# Binding ribosomal protein uL18 with a nanobody

The target is large ribosomal subunit protein uL18: MLKKADKNANRLQRHKRVRRKISGTSQRPRLCVFRSANNIYAQIIDDTKRVTLVAASSLEAEVKSAVNHTGNKEAAKKVGELVAKKAVEKGITEVVFDRGGYLYHGRIQELAEGAREAGLKF

The starting nanobody is: EVQLVESGGGLVQPGGSLTLSCAASGFTISGYFLAWYRQAPGKKRELVAYIFPDGYSYYMKSVKGRFTISRDNAKNSVYLQMNSLRAEDTAVYYCAAPERGSDYDYWGQGTLVTVSS

Structure prediction before any mutation:
Amino acid sequence: MLKKADKNANRLQRHKRVRRKISGTSQRPRLCVFRSANNIYAQIIDDTKRVTLVAASSLEAEVKSAVNHTGNKEAAKKVGELVAKKAVEKGITEVVFDRGGYLYHGRIQELAEGAREAGLKF
Amino acid sequence: EVQLVESGGGLVQPGGSLTLSCAASGFTISGYFLAWYRQAPGKKRELVAYIFPDGYSYYMKSVKGRFTISRDNAKNSVYLQMNSLRAEDTAVYYCAAPERGSDYDYWGQGTLVTVSS
Repeated sequence: MLKKADKNANRLQRHKRVRRKISGTSQRPRLCVFRSANNIYAQIIDDTKRVTLVAASSLEAEVKSAVNHTGNKEAAKKVGELVAKKAVEKGITEVVFDRGGYLYHGRIQELAEGAREAGLKF
Repeated sequence: EVQLVESGGGLVQPGGSLTLSCAASGFTISGYFLAWYRQAPGKKRELVAYIFPDGYSYYMKSVKGRFTISRDNAKNSVYLQMNSLRAEDTAVYYCAAPERGSDYDYWGQGTLVTVSS
């Protein structure tokens, strides 16, 4: 039986509040993160056009084959590196970081570090 | 109670097409990542495709260009359009919501797809 408490709905409410202050543009799109128990996801979004420009996750073979668990800090860093590599290939070098309603530490911080190391400024 | 119910599986010849449906109940799929997985006999379950809340999608390499994942938030449903089917696509296909905030993934019961002459 599924638990009644929906932590993702609570996170989405916190994220909605953050989104009032954070928006991406074509010049500085929004790097948004999400995590589940087993995986890490990232998107770079142009909010003015309502499109995702690039995305990466620990479900992709490049990350999955490089780590021993798809939901840990190492996987988060690899996802950050991968999404940033895809972004740089498209000429995207600056983003606004949106931590997705999560605290900035642990896996979220590692993703951001990986993205910076791979060439994104934020 | 949260449920994901797959339908649309069946027997199809190589080169044929099928549309799988996944109806969600007990929660609204808005704001959630959704995915299709498959498990062939004797193999580990593998990701086929996933879709972000905004509709952006990812596909495993062997199905890219042949399969399309989509979502219809109004019908609380996710779909997998499978074209140009091959024998290696034979598997039980599962709908999943790996993005639930309680750190659990939800899975359907699966629907069997058999691609055979």

The site on uL18 spans strand residues, including F34, Y41, Q43, T52, A55 and S57, loop residues such as A37, N38, L59 and E60, and helix residues such as K86. All structures and binding effects here come from computation, and none has been measured in a laboratory.

Residues are numbered sequentially along each chain, without an antibody numbering scheme. Every replacement is in the binder, whose binding loops are CDR1, CDR2 and CDR3. Each mutant is built on and compared with the reference, the best design so far. The first reference is the starting nanobody, which cannot be placed reliably on the target, so its contacts are unknown.

## E99W + G101T

What is the best estimate for these two enlargements in CDR3: do they strengthen, weaken or preserve binding?

Prediction: They weaken it, by this estimate. No reliable binding position emerges, so contacts cannot explain the decline.

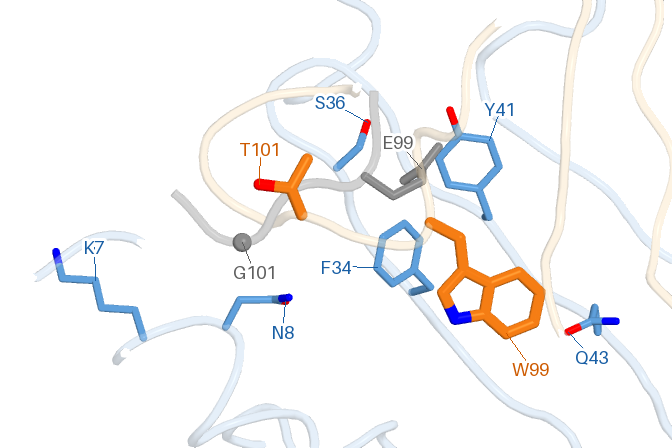
E99W + G101T near target F34, S36 and Y41, with old side chains gray, new ones orange and target residues blue. The close-ups each come from a single predicted structure, whose polar contacts are dashed; some don't hold up in repeat predictions, and the text doesn't count them.

## Y56N + Y58I + Y104S

Two tyrosines leave CDR2 and one leaves CDR3. Would dropping this mutant mean missing a better binder?

Prediction: No, drop it; computed binding declines. Its placement stays uncertain, and no single tyrosine can be blamed.

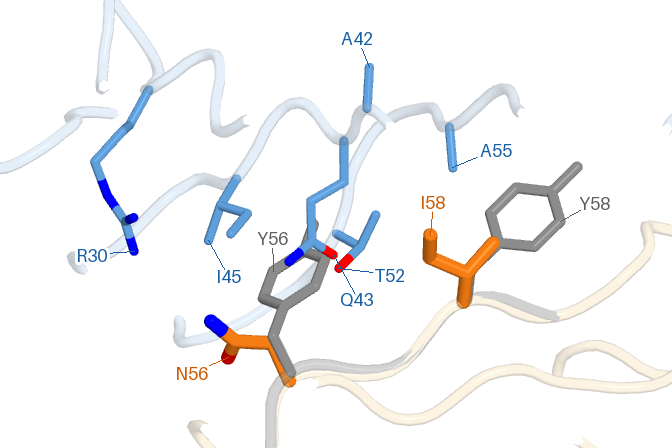
Y56N + Y58I near target Q43, T52 and A55, with the old binder overlaid on the new pose.

## F33L + Y58K + R100N

A CDR1 ring becomes leucine, CDR2 gains a positive charge and CDR3 loses one. Is this mutant going to bind worse?

Prediction: No, about equally in the model, and the reference stays. Binder L33 rests against target Y41, and binder N100 against target N8. Binder K58 lies near target K86, where repulsion may offset any gain.

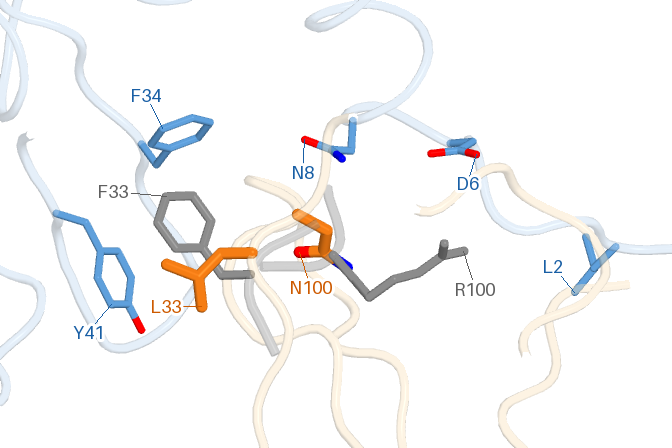
F33L + R100N with target D6, N8, F34 and Y41.

## Y50R + D54E

In CDR2, a tyrosine becomes arginine and an acidic side chain lengthens. Is binding strengthened, weakened or preserved?

Prediction: Weakened, as computed. Neither design has a dependable pose from which to read a cause.

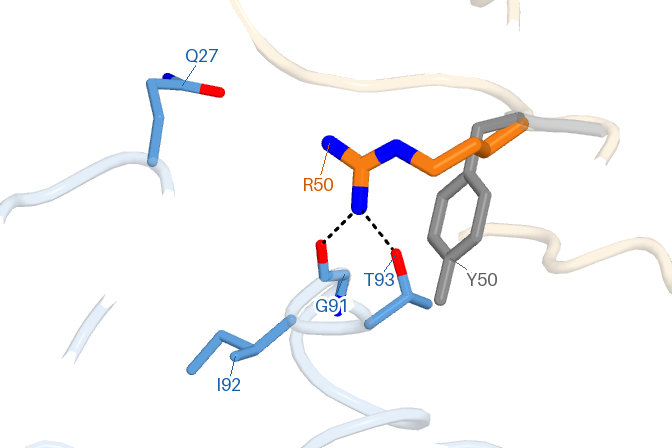
Y50R near target Q27, I92 and T93, with the old binder overlaid on the new pose.

## E99Y + D103M

Two CDR3 acids give way to larger, uncharged residues. Would skipping this pair overlook a better binder?

Prediction: No, binding is expected to fall. The nanobody still finds no clear position, leaving the reason open.

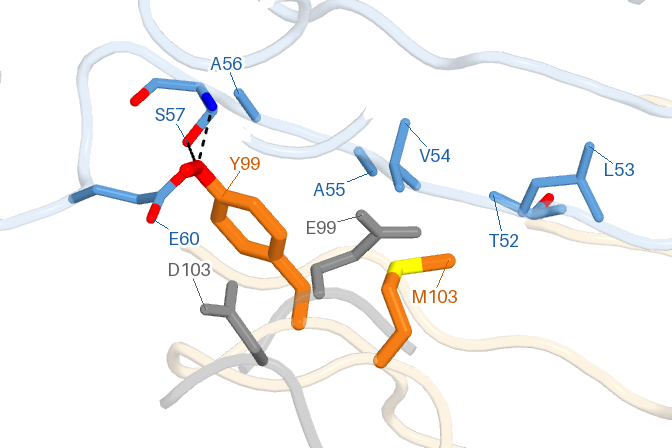
E99Y + D103M near target T52, A55 and E60, with the old binder overlaid on the new pose.

## F33W + Y50D + F52W

Tryptophans replace phenylalanines in CDR1 and CDR2, and a CDR2 tyrosine becomes acidic. Will binding be worse?

Prediction: Yes, worse in the model. Without a trustworthy complex, the effects of bulk and charge cannot be separated.

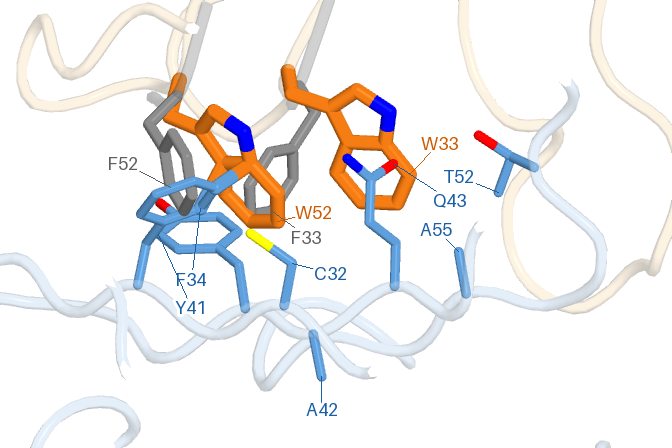
F33W + F52W near target F34, Y41 and Q43, with the old binder overlaid on the new pose.

## G31L + Y58W + R100L

Each of the three loops becomes more hydrophobic. Does that strengthen, weaken or preserve binding?

Prediction: It weakens it, by this estimate. The added hydrophobic surface does not settle the nanobody on the target.

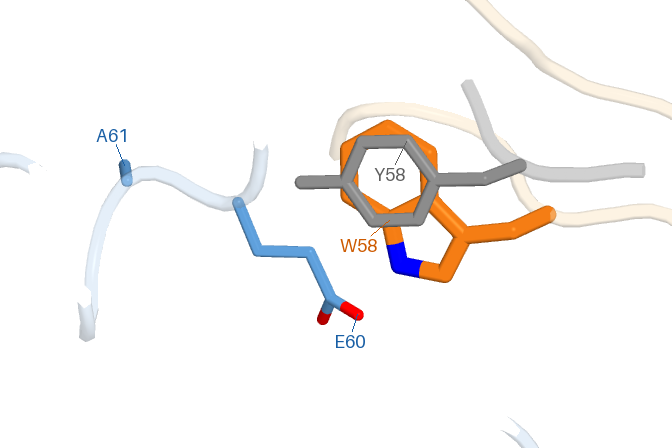
Y58W with target E60 and A61.

## F33L + S102D

The CDR1 leucine now comes with an aspartate in CDR3. Would leaving this mutant out mean missing a better binder?

Prediction: Yes, keep it; predicted binding improves, and it becomes the reference. Binder L33 again lies against target Y41, while binder D102 has no lasting target partner. Leucine may fit beside that ring more easily than phenylalanine, although neither replacement is tested alone.

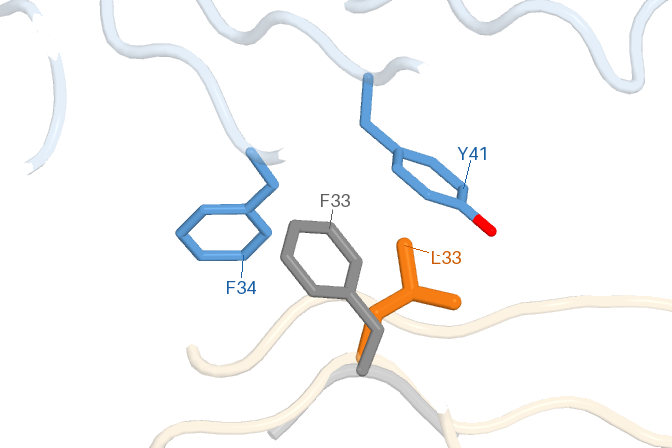
F33L with target F34 and Y41.

## Y56S + D102G

In CDR2, binder Y56 packs against target T52 and A55, while D102 in CDR3 holds no steady contact. Will shrinking both make binding worse?

Prediction: Yes, far worse as computed, and the pose becomes uncertain. Lost tyrosine packing may go uncompensated in this background, and glycine may also loosen CDR3.

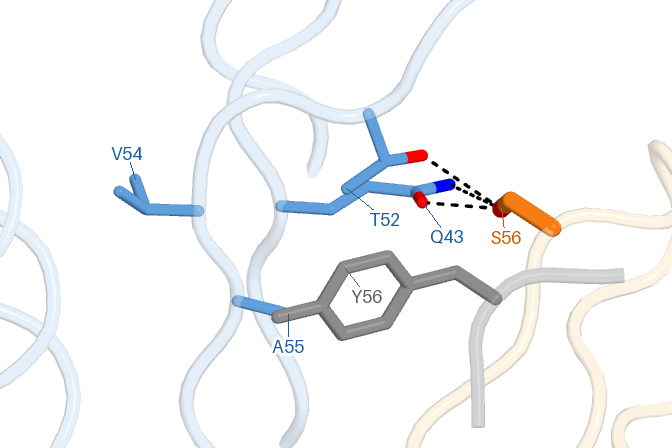
Y56S with target Q43, T52, V54 and A55.

## Y56A + Y58H + R100L

Binder Y56 touches target T52 and A55, its CDR2 neighbor Y58 touches target E60, and R100 in CDR3 forms a salt bridge with target D6. Do these replacements strengthen, weaken or preserve binding?

Prediction: They weaken modelled binding and leave no reliable placement. Disturbing three contact points at once is a plausible cause.

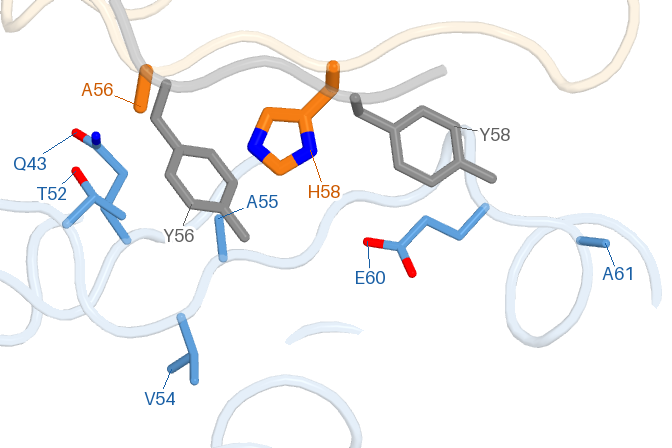
Y56A + Y58H with target T52, A55 and E60.

## Y56W + R100P + D105K

This mutant enlarges the CDR2 ring on target T52 and A55. In CDR3, it removes the arginine paired with target D6 and reverses the charge of D105, which grazes target N38. Would dropping it sacrifice a better binder?

Prediction: No, expected binding declines and the pose is unresolved. Proline may constrain the loop, or lysine may suit this basic target poorly, but no contacts confirm either idea.

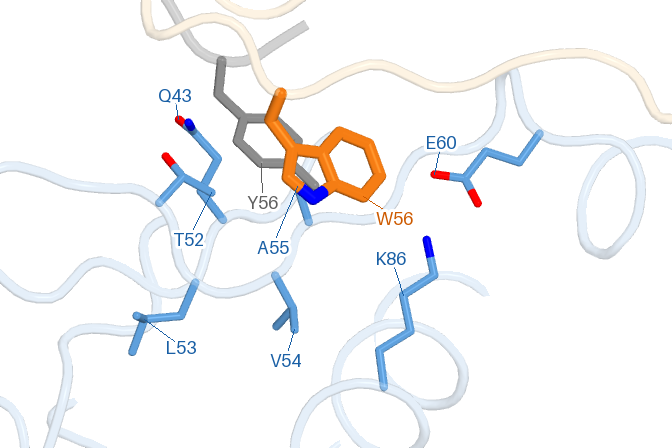
Y56W with target Q43, T52 and A55.

## Y58Q + R100L + Y104S

Binder Y58 in CDR2 leans on target E60. In CDR3, R100 pairs with target D6 and Y104 has no regular partner. Is this mutant going to bind worse?

Prediction: No, far better by this estimate, and all three replacements enter the reference. The nanobody shifts, and its Q58 packs against target A55 and hydrogen-bonds to that residue's backbone. Binder L100 and S104 make no persistent contact. An amide suits exposed strand backbone, so Q58 plausibly contributes, though its share is not isolated.

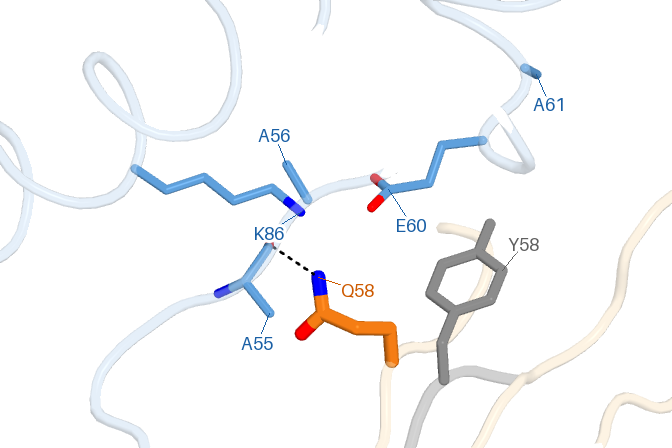
Y58Q with target A55, E60 and K86.

## G31D + S57A + P98L

Binder G31 in CDR1 and S57 in CDR2 lack stable target contacts, while P98 in CDR3 sits against target L59. Does replacing them strengthen, weaken or preserve binding?

Prediction: It greatly weakens computed binding. The nanobody moves, leaving its L98 only brushing target Y41, although its L100 gains packing on target F34. Losing the contact between position 98 and target L59 may matter, but any of the three could drive the move.

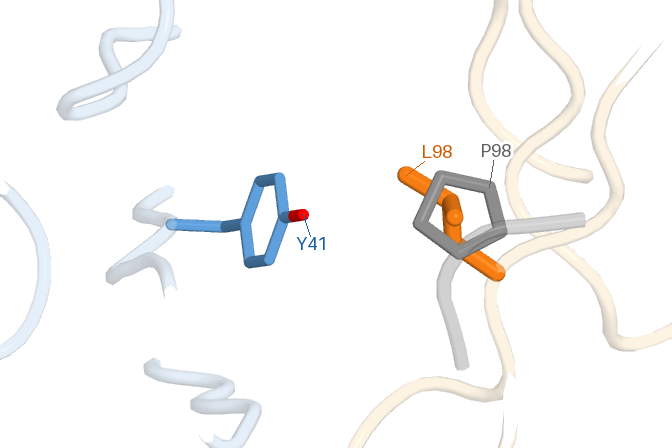
P98L near target Y41, with the old binder overlaid on the new pose.

## Q58Y + E99R + D102S

Binder Q58 in CDR2 bonds to the backbone of target A55. In CDR3, D102 has no steady partner, while E99 packs against target F34 and Y41 and hydrogen-bonds to target S36, N39 and Y41. Would discarding this mutant lose a better binder?

Prediction: No, predicted binding falls steeply and no dependable pose remains. Arginine probably cannot reproduce the glutamate's hydrogen bonds, and the glutamine's backbone bond is likely lost too.

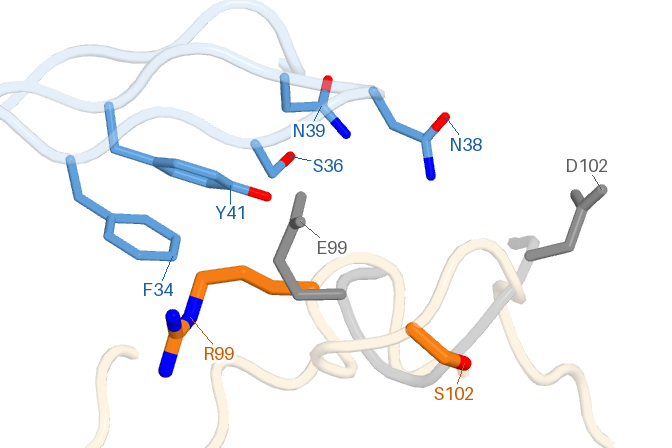
E99R + D102S overlaid on the earlier pose, with target F34, S36, N39 and Y41.

## Y56S + D102G on the current reference

Binder Y56 now lies along target T52, L53, V54 and A55 and hydrogen-bonds to the L53 backbone. Binder D102 still has no fixed partner. Will the pair make binding worse here?

Prediction: Yes, far worse in the model, with no clear placement. Serine cannot cover the same length of strand, and apparently nothing here makes up for it.

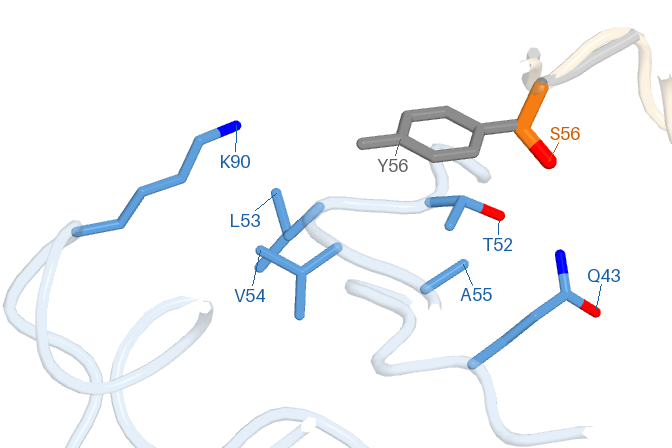
Y56S overlaid on the earlier pose, with target T52, L53, V54 and A55.

## L33D + F52L + Y56K

Binder L33 in CDR1 meets target Y41. In CDR2, F52 covers target Y41, Q43 and A55, and Y56 follows the target strand from T52 to A55. Do the replacements strengthen, weaken or preserve binding?

Prediction: They weaken it sharply, by this estimate, and the pose is no longer defined. Putting charges at two packing positions while removing the ring at a third probably breaks up the interface's center.

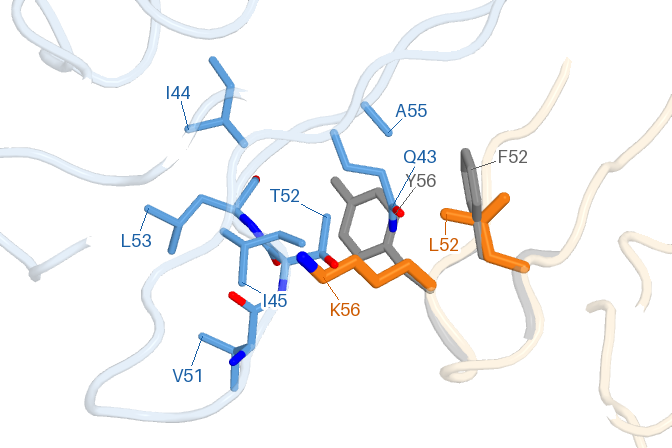
F52L + Y56K overlaid on the earlier pose, with target Q43, T52 and A55.

## L33V + F52H + D54E

Binder L33 and F52 both touch target Y41, and D54 in CDR2 hydrogen-bonds to target T52. Would passing over this mutant mean missing a better binder?

Prediction: No, computed binding drops greatly and placement becomes unreliable. Valine is shorter, histidine more polar and glutamate longer than the residues they replace, suggesting that this patch is sensitive to reach or polarity.

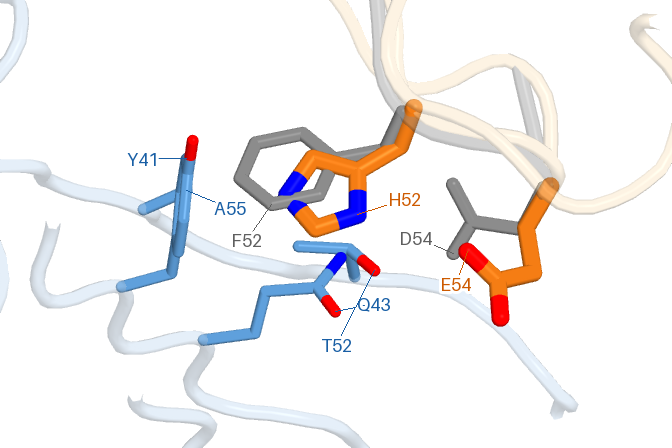
F52H + D54E overlaid on the earlier pose, with target Y41, Q43, T52 and A55.

## Y56S + P98L + D102G

Binder Y56 in CDR2 lines target T52 through A55. In CDR3, P98 touches target L59 and D102 has no consistent contact. Is this combination going to bind worse?

Prediction: No, it is expected to bind better and becomes the reference. In a shifted pose, binder S56 hydrogen-bonds to target Q43 and touches T52, binder L98 packs against target L59, and binder G102 forms a backbone-to-backbone hydrogen bond with target A37. Binder Q58 gains a hydrogen bond to target K86, and binder L100 settles on target F34 and Y41.

Y56S + D102G alone fares far worse on the same reference, so P98L makes the difference in this combination. Yet P98L brings no gain alongside G31D + S57A. Perhaps removing proline and adding glycine together let CDR3 reseat, making the tyrosine dispensable.

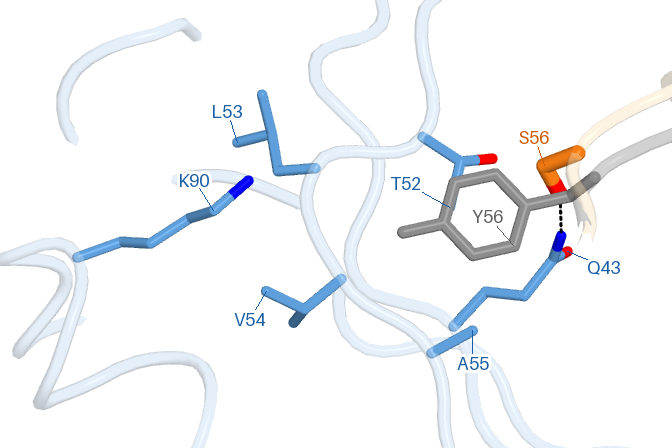
Y56S with target Q43, T52 and A55.

## F33L + Y56S + Y58Q + P98L + R100L + S102G + Y104S

The best design overall has a confidently modelled interface and is predicted to bind far better than the start: EVQLVESGGGLVQPGGSLTLSCAASGFTISGYLLAWYRQAPGKKRELVAYIFPDGSSQYMKSVKGRFTISRDNAKNSVYLQMNSLRAEDTAVYYCAALELGGDSDYWGQGTLVTVSS

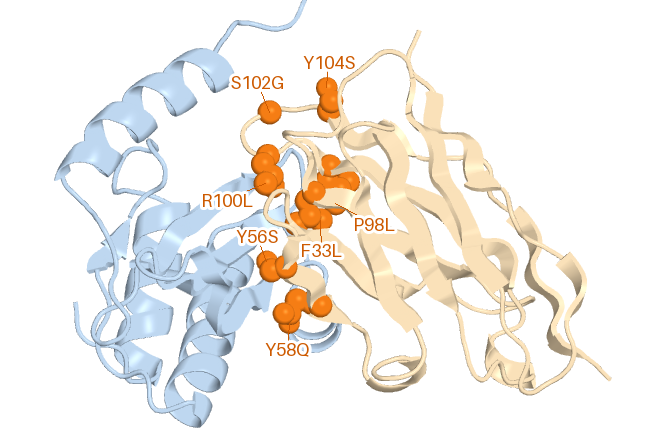
The whole final complex, with the target pale blue, the binder pale orange and side chains that differ from the start as orange spheres.

## What uL18 wants from a binder

The predictions favor hydrophobic cover for two patches. Binder L33, F52 and L100 gather on target Y41, with L100 also reaching target F34. Binder L98, Y50 and framework residue L47 pack against target L59.

Around these patches, they favor well-placed polar groups. Binder Y50 hydrogen-bonds to target S57 and E60, the short binder side chains D54 and S56 engage target Q43 and T52, and binder Q58 reaches target K86. In CDR3, E99 forms a salt bridge with target K4, D105 bonds to target N38, and G101 and G102 pair with the backbone of target R35 and A37.

The predictions argue against charge at binder position 33, replacing F52, and positive residues at 58, 99 or 105, although each warning rests on mutants with several replacements. They also discourage judging a replacement outside its context: the small residues S56 and G102 are favored only in the company of L98.